Shaping a minibinder for an actinomycete carrier domain

How does a protein grip a surface where greasy side chains lie among acidic ones? The former favor burial, while the latter resist losing water unless offered a polar partner. That is the problem posed by our target, a carrier domain-containing protein from Actinomycetes.

Target sequence: MSDVLEQKIDGILKEVAELPESFEILGEQNLRSDLGIDSLSMIDLVMHVENKLDINIDEESVGNFATVADLQRHVRELVANPVS

Starting binder, 92 residues: SPATPKDVEDFIEAVYNLGRQVKHARTSGEAERAIRDIDRLIEKVKNVEVGDSEEVRYQLERIFKVLEFNRQWAEKRLAKLREKERRERENN

All structures and effects on binding here are computed rather than measured. Each step makes replacements in the template, meaning the best binder so far, and is compared with it.

1. With histidine 24 to serine and arginine 62 to histidine, is binding tightened or loosened? Prediction: Greatly loosened, by the look of it. On the binder's third helix, Arg62 forms a salt bridge with target Asp38, rests against Leu40 and hydrogen-bonds to Ser41. Binder His24 has no steady partner, so losing the arginine more likely explains why no reliable complex emerges.

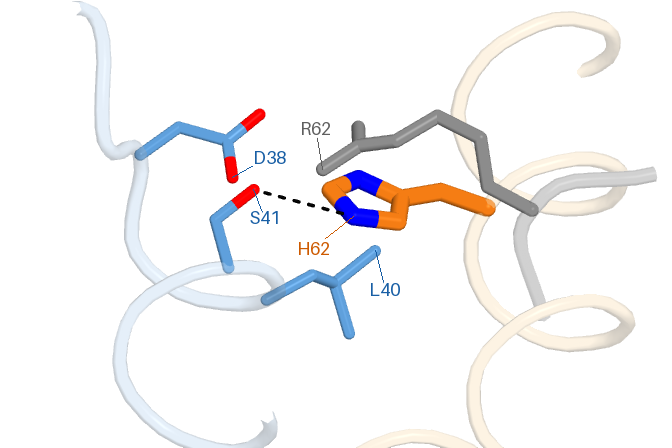
Arginine 62 to histidine, with the old side chain gray, the new one orange, and target Asp38, Leu40 and Ser41 blue. Throughout, dashed lines are the polar contacts of just the one model drawn; the text goes by what most predictions agree on, which may be fewer bonds.

2. What do arginine 62 to asparagine and valine 66 to serine do to the strength of the complex? Prediction: They weaken it severely. Binder Val66 normally lies against target Leu40 and Asp44. The variant sheds both a positive charge and nonpolar surface, and cannot be placed with confidence.

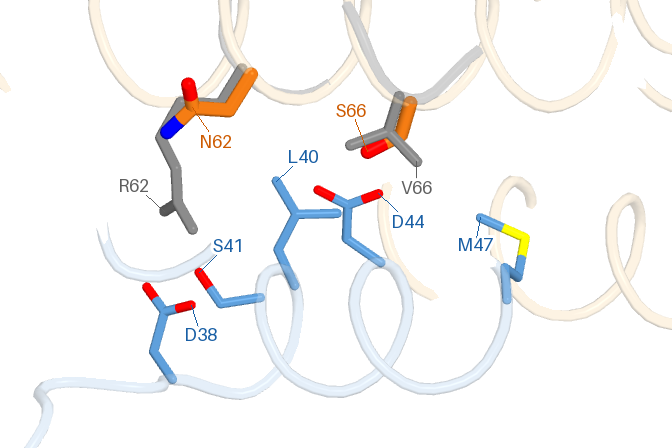
Arginine 62 to asparagine and valine 66 to serine, laid onto the earlier pose, near target Asp38, Leu40 and Asp44.

3. Would you expect tyrosine 58 to glutamate and arginine 62 to isoleucine to help this binder engage the target? Prediction: No, they should badly hinder engagement. Binder Tyr58 only grazes target Glu18, which a glutamate might repel, and isoleucine cannot pair with target Asp38. No dependable pose is available to check either idea.

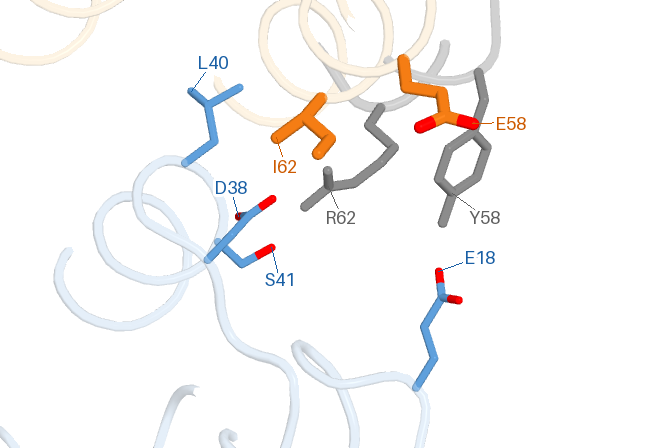
Tyrosine 58 to glutamate and arginine 62 to isoleucine, near target Glu18, Asp38 and Leu40.

4. Could lysine 23 to arginine and arginine 62 to leucine give a tighter hold? Prediction: No, a far looser one. Lys23, on the binder's first helix, only brushes target Glu50, Ile55 and Asn56, and its replacement keeps the charge. Once more the pose becomes uncertain, and the common thread is the loss of binder Arg62.

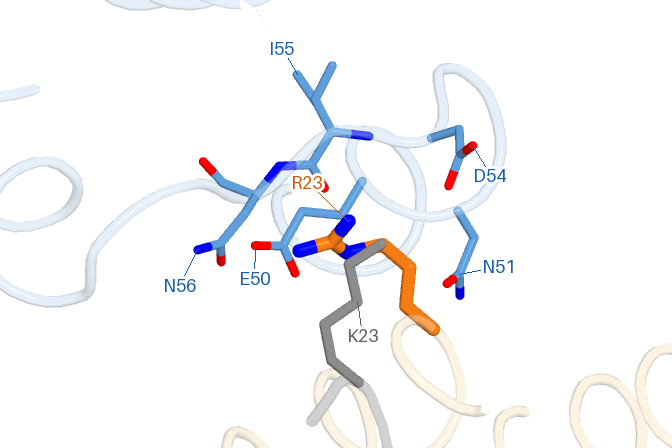
Lysine 23 to arginine, near target Glu50, Ile55 and Asn56.

5. With lysine 23 to histidine and phenylalanine 69 to histidine, is binding tightened or loosened? Prediction: Seemingly neither. Binder His23 meets target Glu50 and hydrogen-bonds to Asn56. At binder position 69, the new ring keeps target His48 but trades Met47 for a hydrogen bond to Asp44. Gains and losses may cancel, and the starting design remains the template.

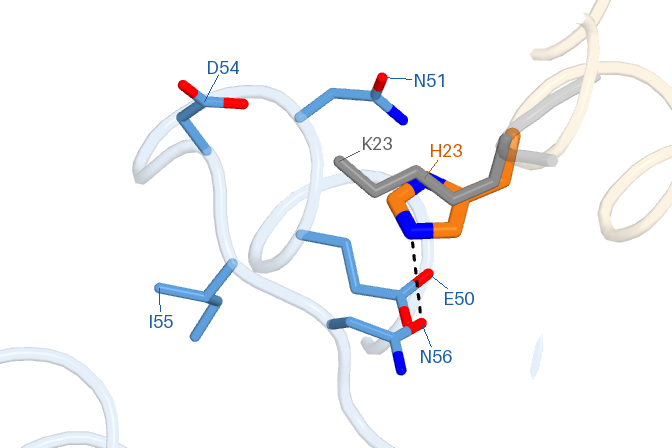
Lysine 23 to histidine, near target Glu50 and Asn56.

6. What do glycine 19 to lysine and valine 56 to isoleucine do to the complex? Prediction: They strengthen it. On the first helix, Gly19 scarcely reaches target Met47, whereas lysine lies along target Val46 and Met47 and pairs with Glu50. A hydrocarbon stem with a positive tip seems well suited to this mixed surface. Binder position 56 has no steady contact either way. Elsewhere, binder Arg20 gains a salt bridge to target Glu59, while binder Trp73 leaves target Asn51. Both replacements enter the template.

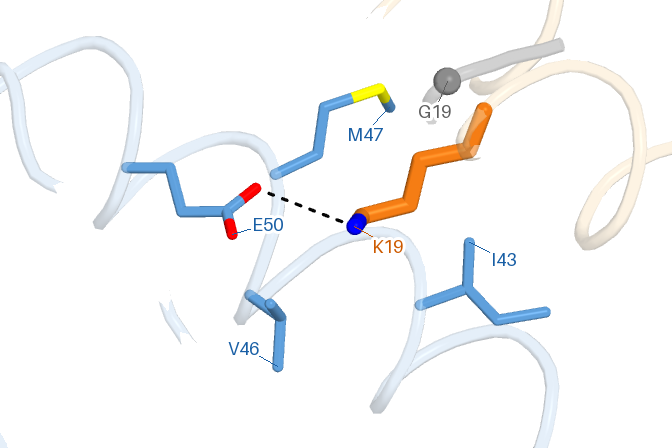
Glycine 19 to lysine, near target Val46, Met47 and Glu50.

7. Would you expect glutamate 55 to tyrosine and phenylalanine 64 to valine to help engagement? Prediction: Yes, they should help. Neither third-helix position touches the target steadily, before or after, so the contacts do not explain the gain. Both replacements are carried forward.

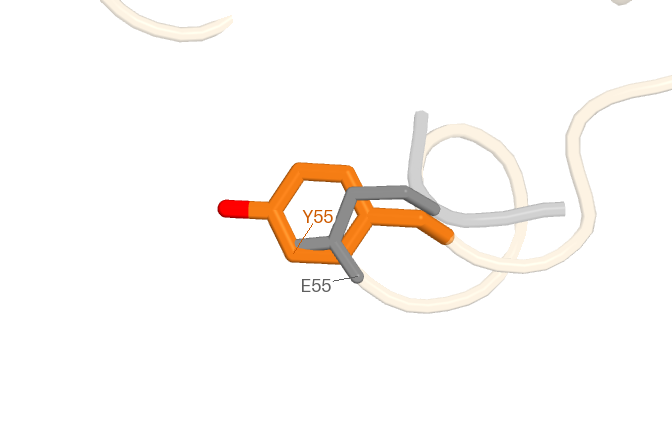
Glutamate 55 to tyrosine, with no target residue close enough to draw.

8. Could valine 15 to arginine and phenylalanine 69 to tyrosine give a tighter hold? Prediction: No, a much looser one. Binder Val15 skims target Leu40 and Ile43, while binder Phe69 sits against target Met47, His48 and Asn51. No convincing complex results. A bulky charge beside nonpolar residues could be responsible, as could the ring's added hydroxyl.

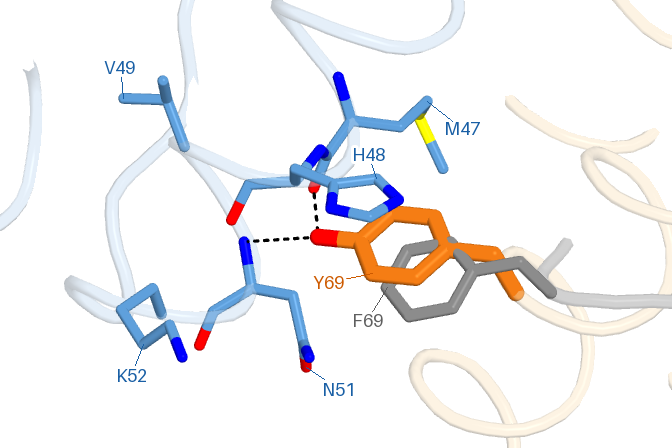
Phenylalanine 69 to tyrosine, near target Met47, His48 and Asn51.

9. With lysine 23 to arginine and asparagine 70 to aspartate, is binding tightened or loosened? Prediction: Sharply loosened, it appears. In this template, Lys23 pairs with target Glu50 and hydrogen-bonds to Asn56 and the Ile57 backbone. Arginine keeps only the salt bridge. Binder position 70 still touches target Met47, but now sets a charge against it, so either replacement may be costly.

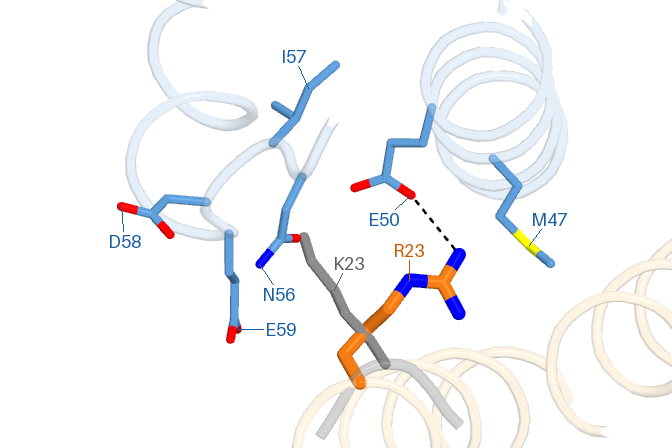
Lysine 23 to arginine, near target Glu50, Asn56 and Ile57.

10. What do isoleucine 12 to tryptophan and tryptophan 73 to methionine do to the complex? Prediction: They weaken it greatly. Binder Ile12 normally meets target Leu40, and binder Trp73 covers target Met47 and Glu50. The variant has no trustworthy pose, perhaps because tryptophan is too large for the first-helix site.

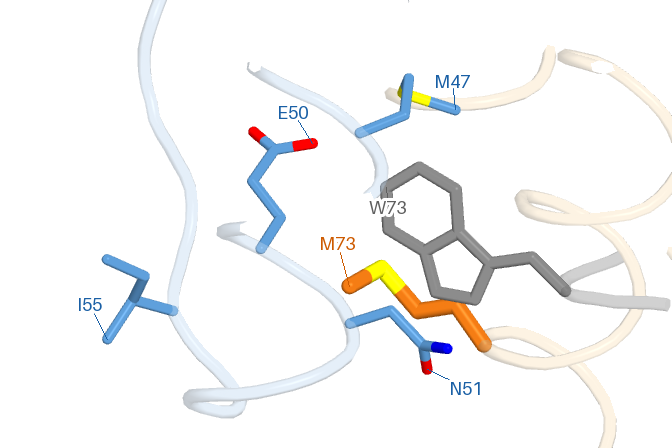
Tryptophan 73 to methionine, near target Met47 and Glu50.

11. Would you expect valine 15 to aspartate and lysine 76 to leucine to help engagement? Prediction: No, they should hinder it severely. Binder Val15 lightly touches target Leu40 and Ile43, as binder Lys76 does target Asn51. Charges of both signs at position 15 have now accompanied an uncertain pose, suggesting that this spot prefers to stay nonpolar.

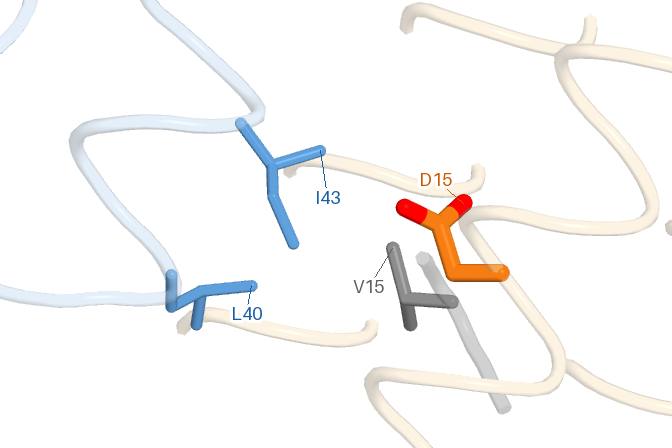
Valine 15 to aspartate, near target Leu40 and Ile43.

12. Could isoleucine 63 to valine and tryptophan 73 to tyrosine give a tighter hold? Prediction: No, the hold stays similar. The shorter Val63 draws back from target Leu40, and the ring at 73 shifts from target Met47 and Glu50 to Asn51. New contacts may compensate: binder Val15 with target Ile43, and binder Lys76 with target Asn51. Neither replacement is kept.

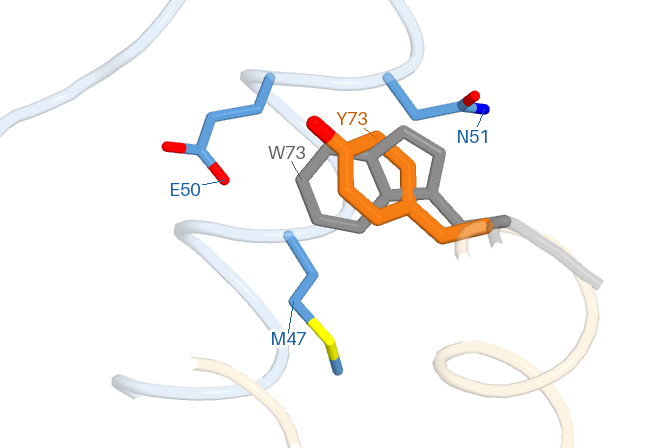
Tryptophan 73 to tyrosine, near target Met47, Glu50 and Asn51.

13. With arginine 20 to leucine and tryptophan 73 to isoleucine, is binding tightened or loosened? Prediction: Tightened, by the look of it. Binder Leu20 still touches target Glu59, without arginine's salt bridge. Binder Lys19 and Lys23 now pair with that acid, Lys19 leaving target Glu50. Binder Ile73 keeps target Met47 and exchanges Glu50 for Asn51, which also hydrogen-bonds to binder Lys76. The gain may lie in this whole rearrangement, and both replacements join the template.

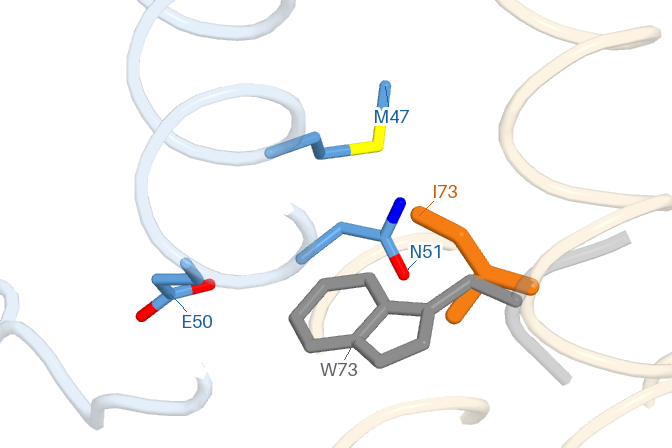
Tryptophan 73 to isoleucine, near target Met47, Glu50 and Asn51.

14. What do isoleucine 63 to leucine and valine 66 to glutamate do to the complex? Prediction: They weaken it drastically. Binder position 63 largely loses target Leu40, and Glu66 puts a negative charge beside target Asp44, where valine lay. Repulsion plausibly contributes, even though binder Lys19 switches from target Glu59 to Asp44.

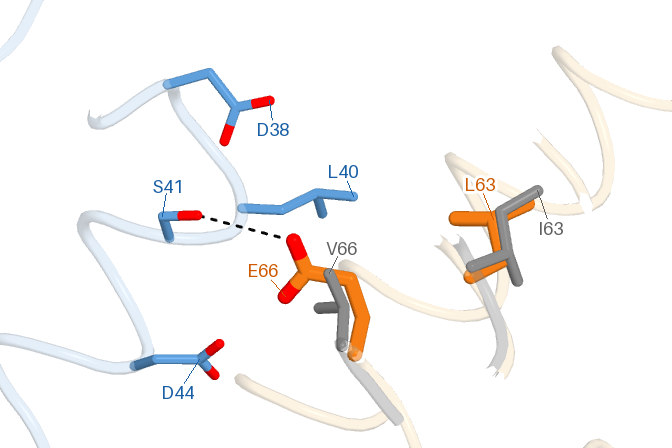
Isoleucine 63 to leucine and valine 66 to glutamate, with the old binder laid onto the new pose, near target Leu40 and Asp44.

15. Would you expect tyrosine 16 to histidine and lysine 23 to phenylalanine to help engagement? Prediction: No, engagement seems unaffected. Binder His16 preserves tyrosine's contact with target Ile43 and its hydrogen bond to Glu59. Binder Phe23 gives up lysine's salt bridges and hydrogen bonds but lies against target Glu50, Asn56 and Ile57, perhaps a fair exchange. The template stands.

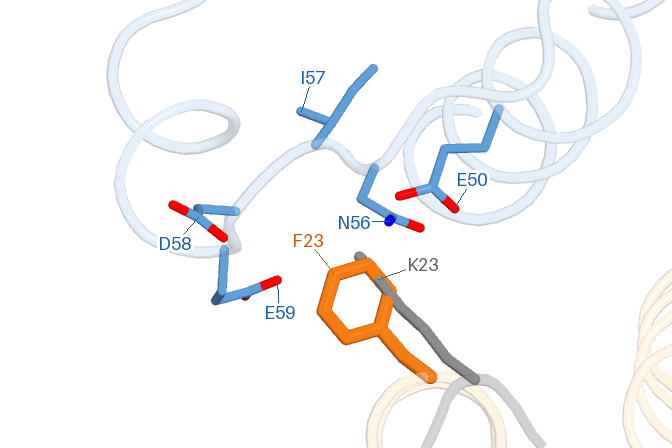
Lysine 23 to phenylalanine, near target Glu50, Asn56 and Ile57.

16. Could lysine 23 to tyrosine and phenylalanine 69 to glutamine give a tighter hold? Prediction: No, a far looser one. Binder Tyr23 loses lysine's polar network and touches only target Asn56. Binder Gln69 keeps target His48 but lets go of Met47 and Asn51. Thinning the contacts of both helices together probably explains the drop.

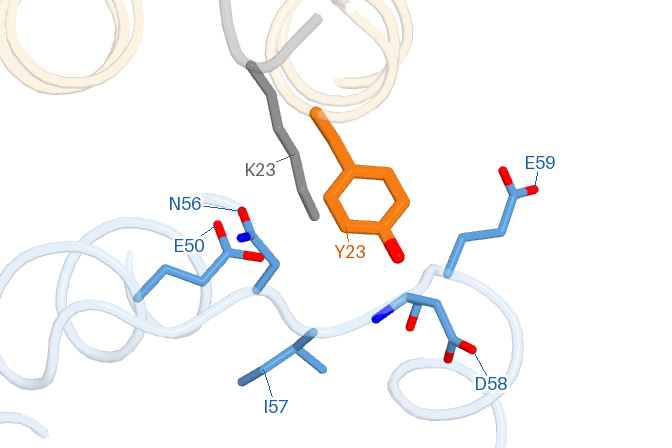
Lysine 23 to tyrosine, near target Glu50, Asn56 and Glu59.

17. With isoleucine 12 to methionine and arginine 62 to leucine, is binding tightened or loosened? Prediction: Greatly loosened, it seems. Both positions still meet target Leu40, and methionine adds target Ser39. Leucine, however, loses the bonds to target Asp38 and Ser41, suggesting that nonpolar contact alone cannot stand in for arginine.

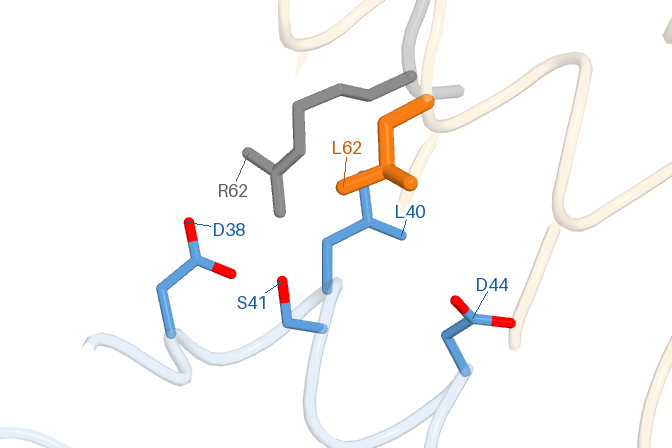
Arginine 62 to leucine, near target Asp38, Leu40 and Ser41.

18. What do isoleucine 12 to valine and tyrosine 16 to glutamate do to the complex? Prediction: Nothing notable. Binder Val12 retains target Leu40 and adds Ser39. Binder Glu16 keeps target Ile43 but faces Glu59 with a like charge in place of a hydrogen bond. A renewed salt bridge from binder Lys19 to target Glu50 may offset that. Neither replacement is kept.

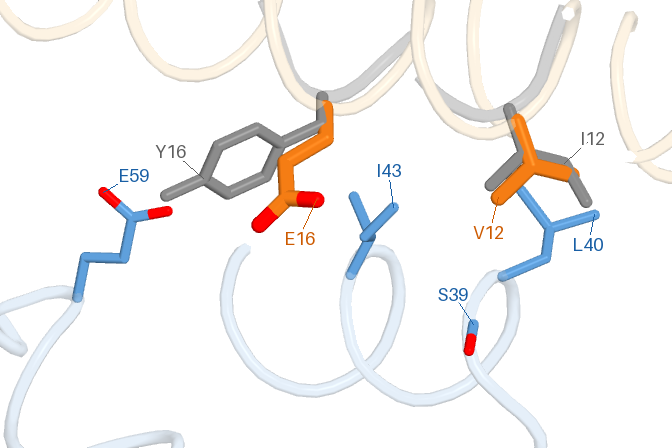
Isoleucine 12 to valine and tyrosine 16 to glutamate, near target Ser39, Leu40, Ile43 and Glu59.

The best design is the template from step 13, predicted to bind far better than the start, with a confidently modelled interface. It carries the new residues Lys19, Leu20, Tyr55, Ile56, Val64 and Ile73.

Final sequence: SPATPKDVEDFIEAVYNLKLQVKHARTSGEAERAIRDIDRLIEKVKNVEVGDSEYIRYQLERIVKVLEFNRQIAEKRLAKLREKERRERENN

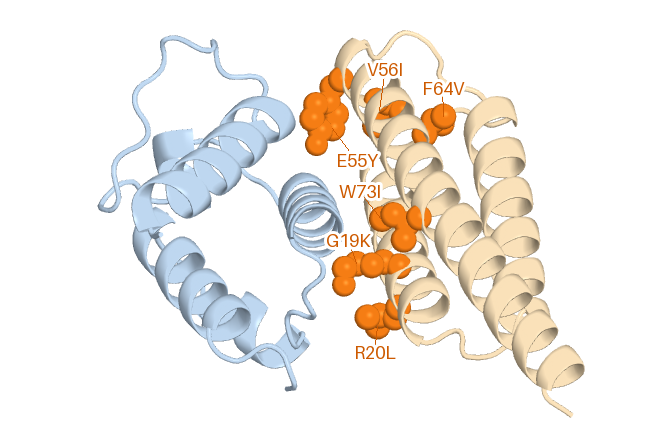
The final complex, with the target pale blue, the binder pale orange and side chains that differ from the start as orange spheres.

So what does this target want? Replacements come in pairs, so lessons about single positions are inferences. On the binder's third helix, the predictions most consistently favor Arg62, facing target Asp38 and Ser41. They also favor nonpolar side chains at binder positions 63, 66, 69 and 73, along the target helix bearing Leu40 and Met47.

On the first helix, they favor a modest aliphatic residue at 12 and lysine at 19, which crosses target Val46 and Met47 to reach an acid. Binder Leu20 does well alongside Ile73. Position 16 is tolerant, and 23 accepts lysine's polar network or a well-seated phenylalanine.

The predictions disfavor designs that remove binder Arg62, put a charge at 15, place an acid at 66 or 70, or carry tryptophan at 12, arginine at 23, or tyrosine or glutamine at 69.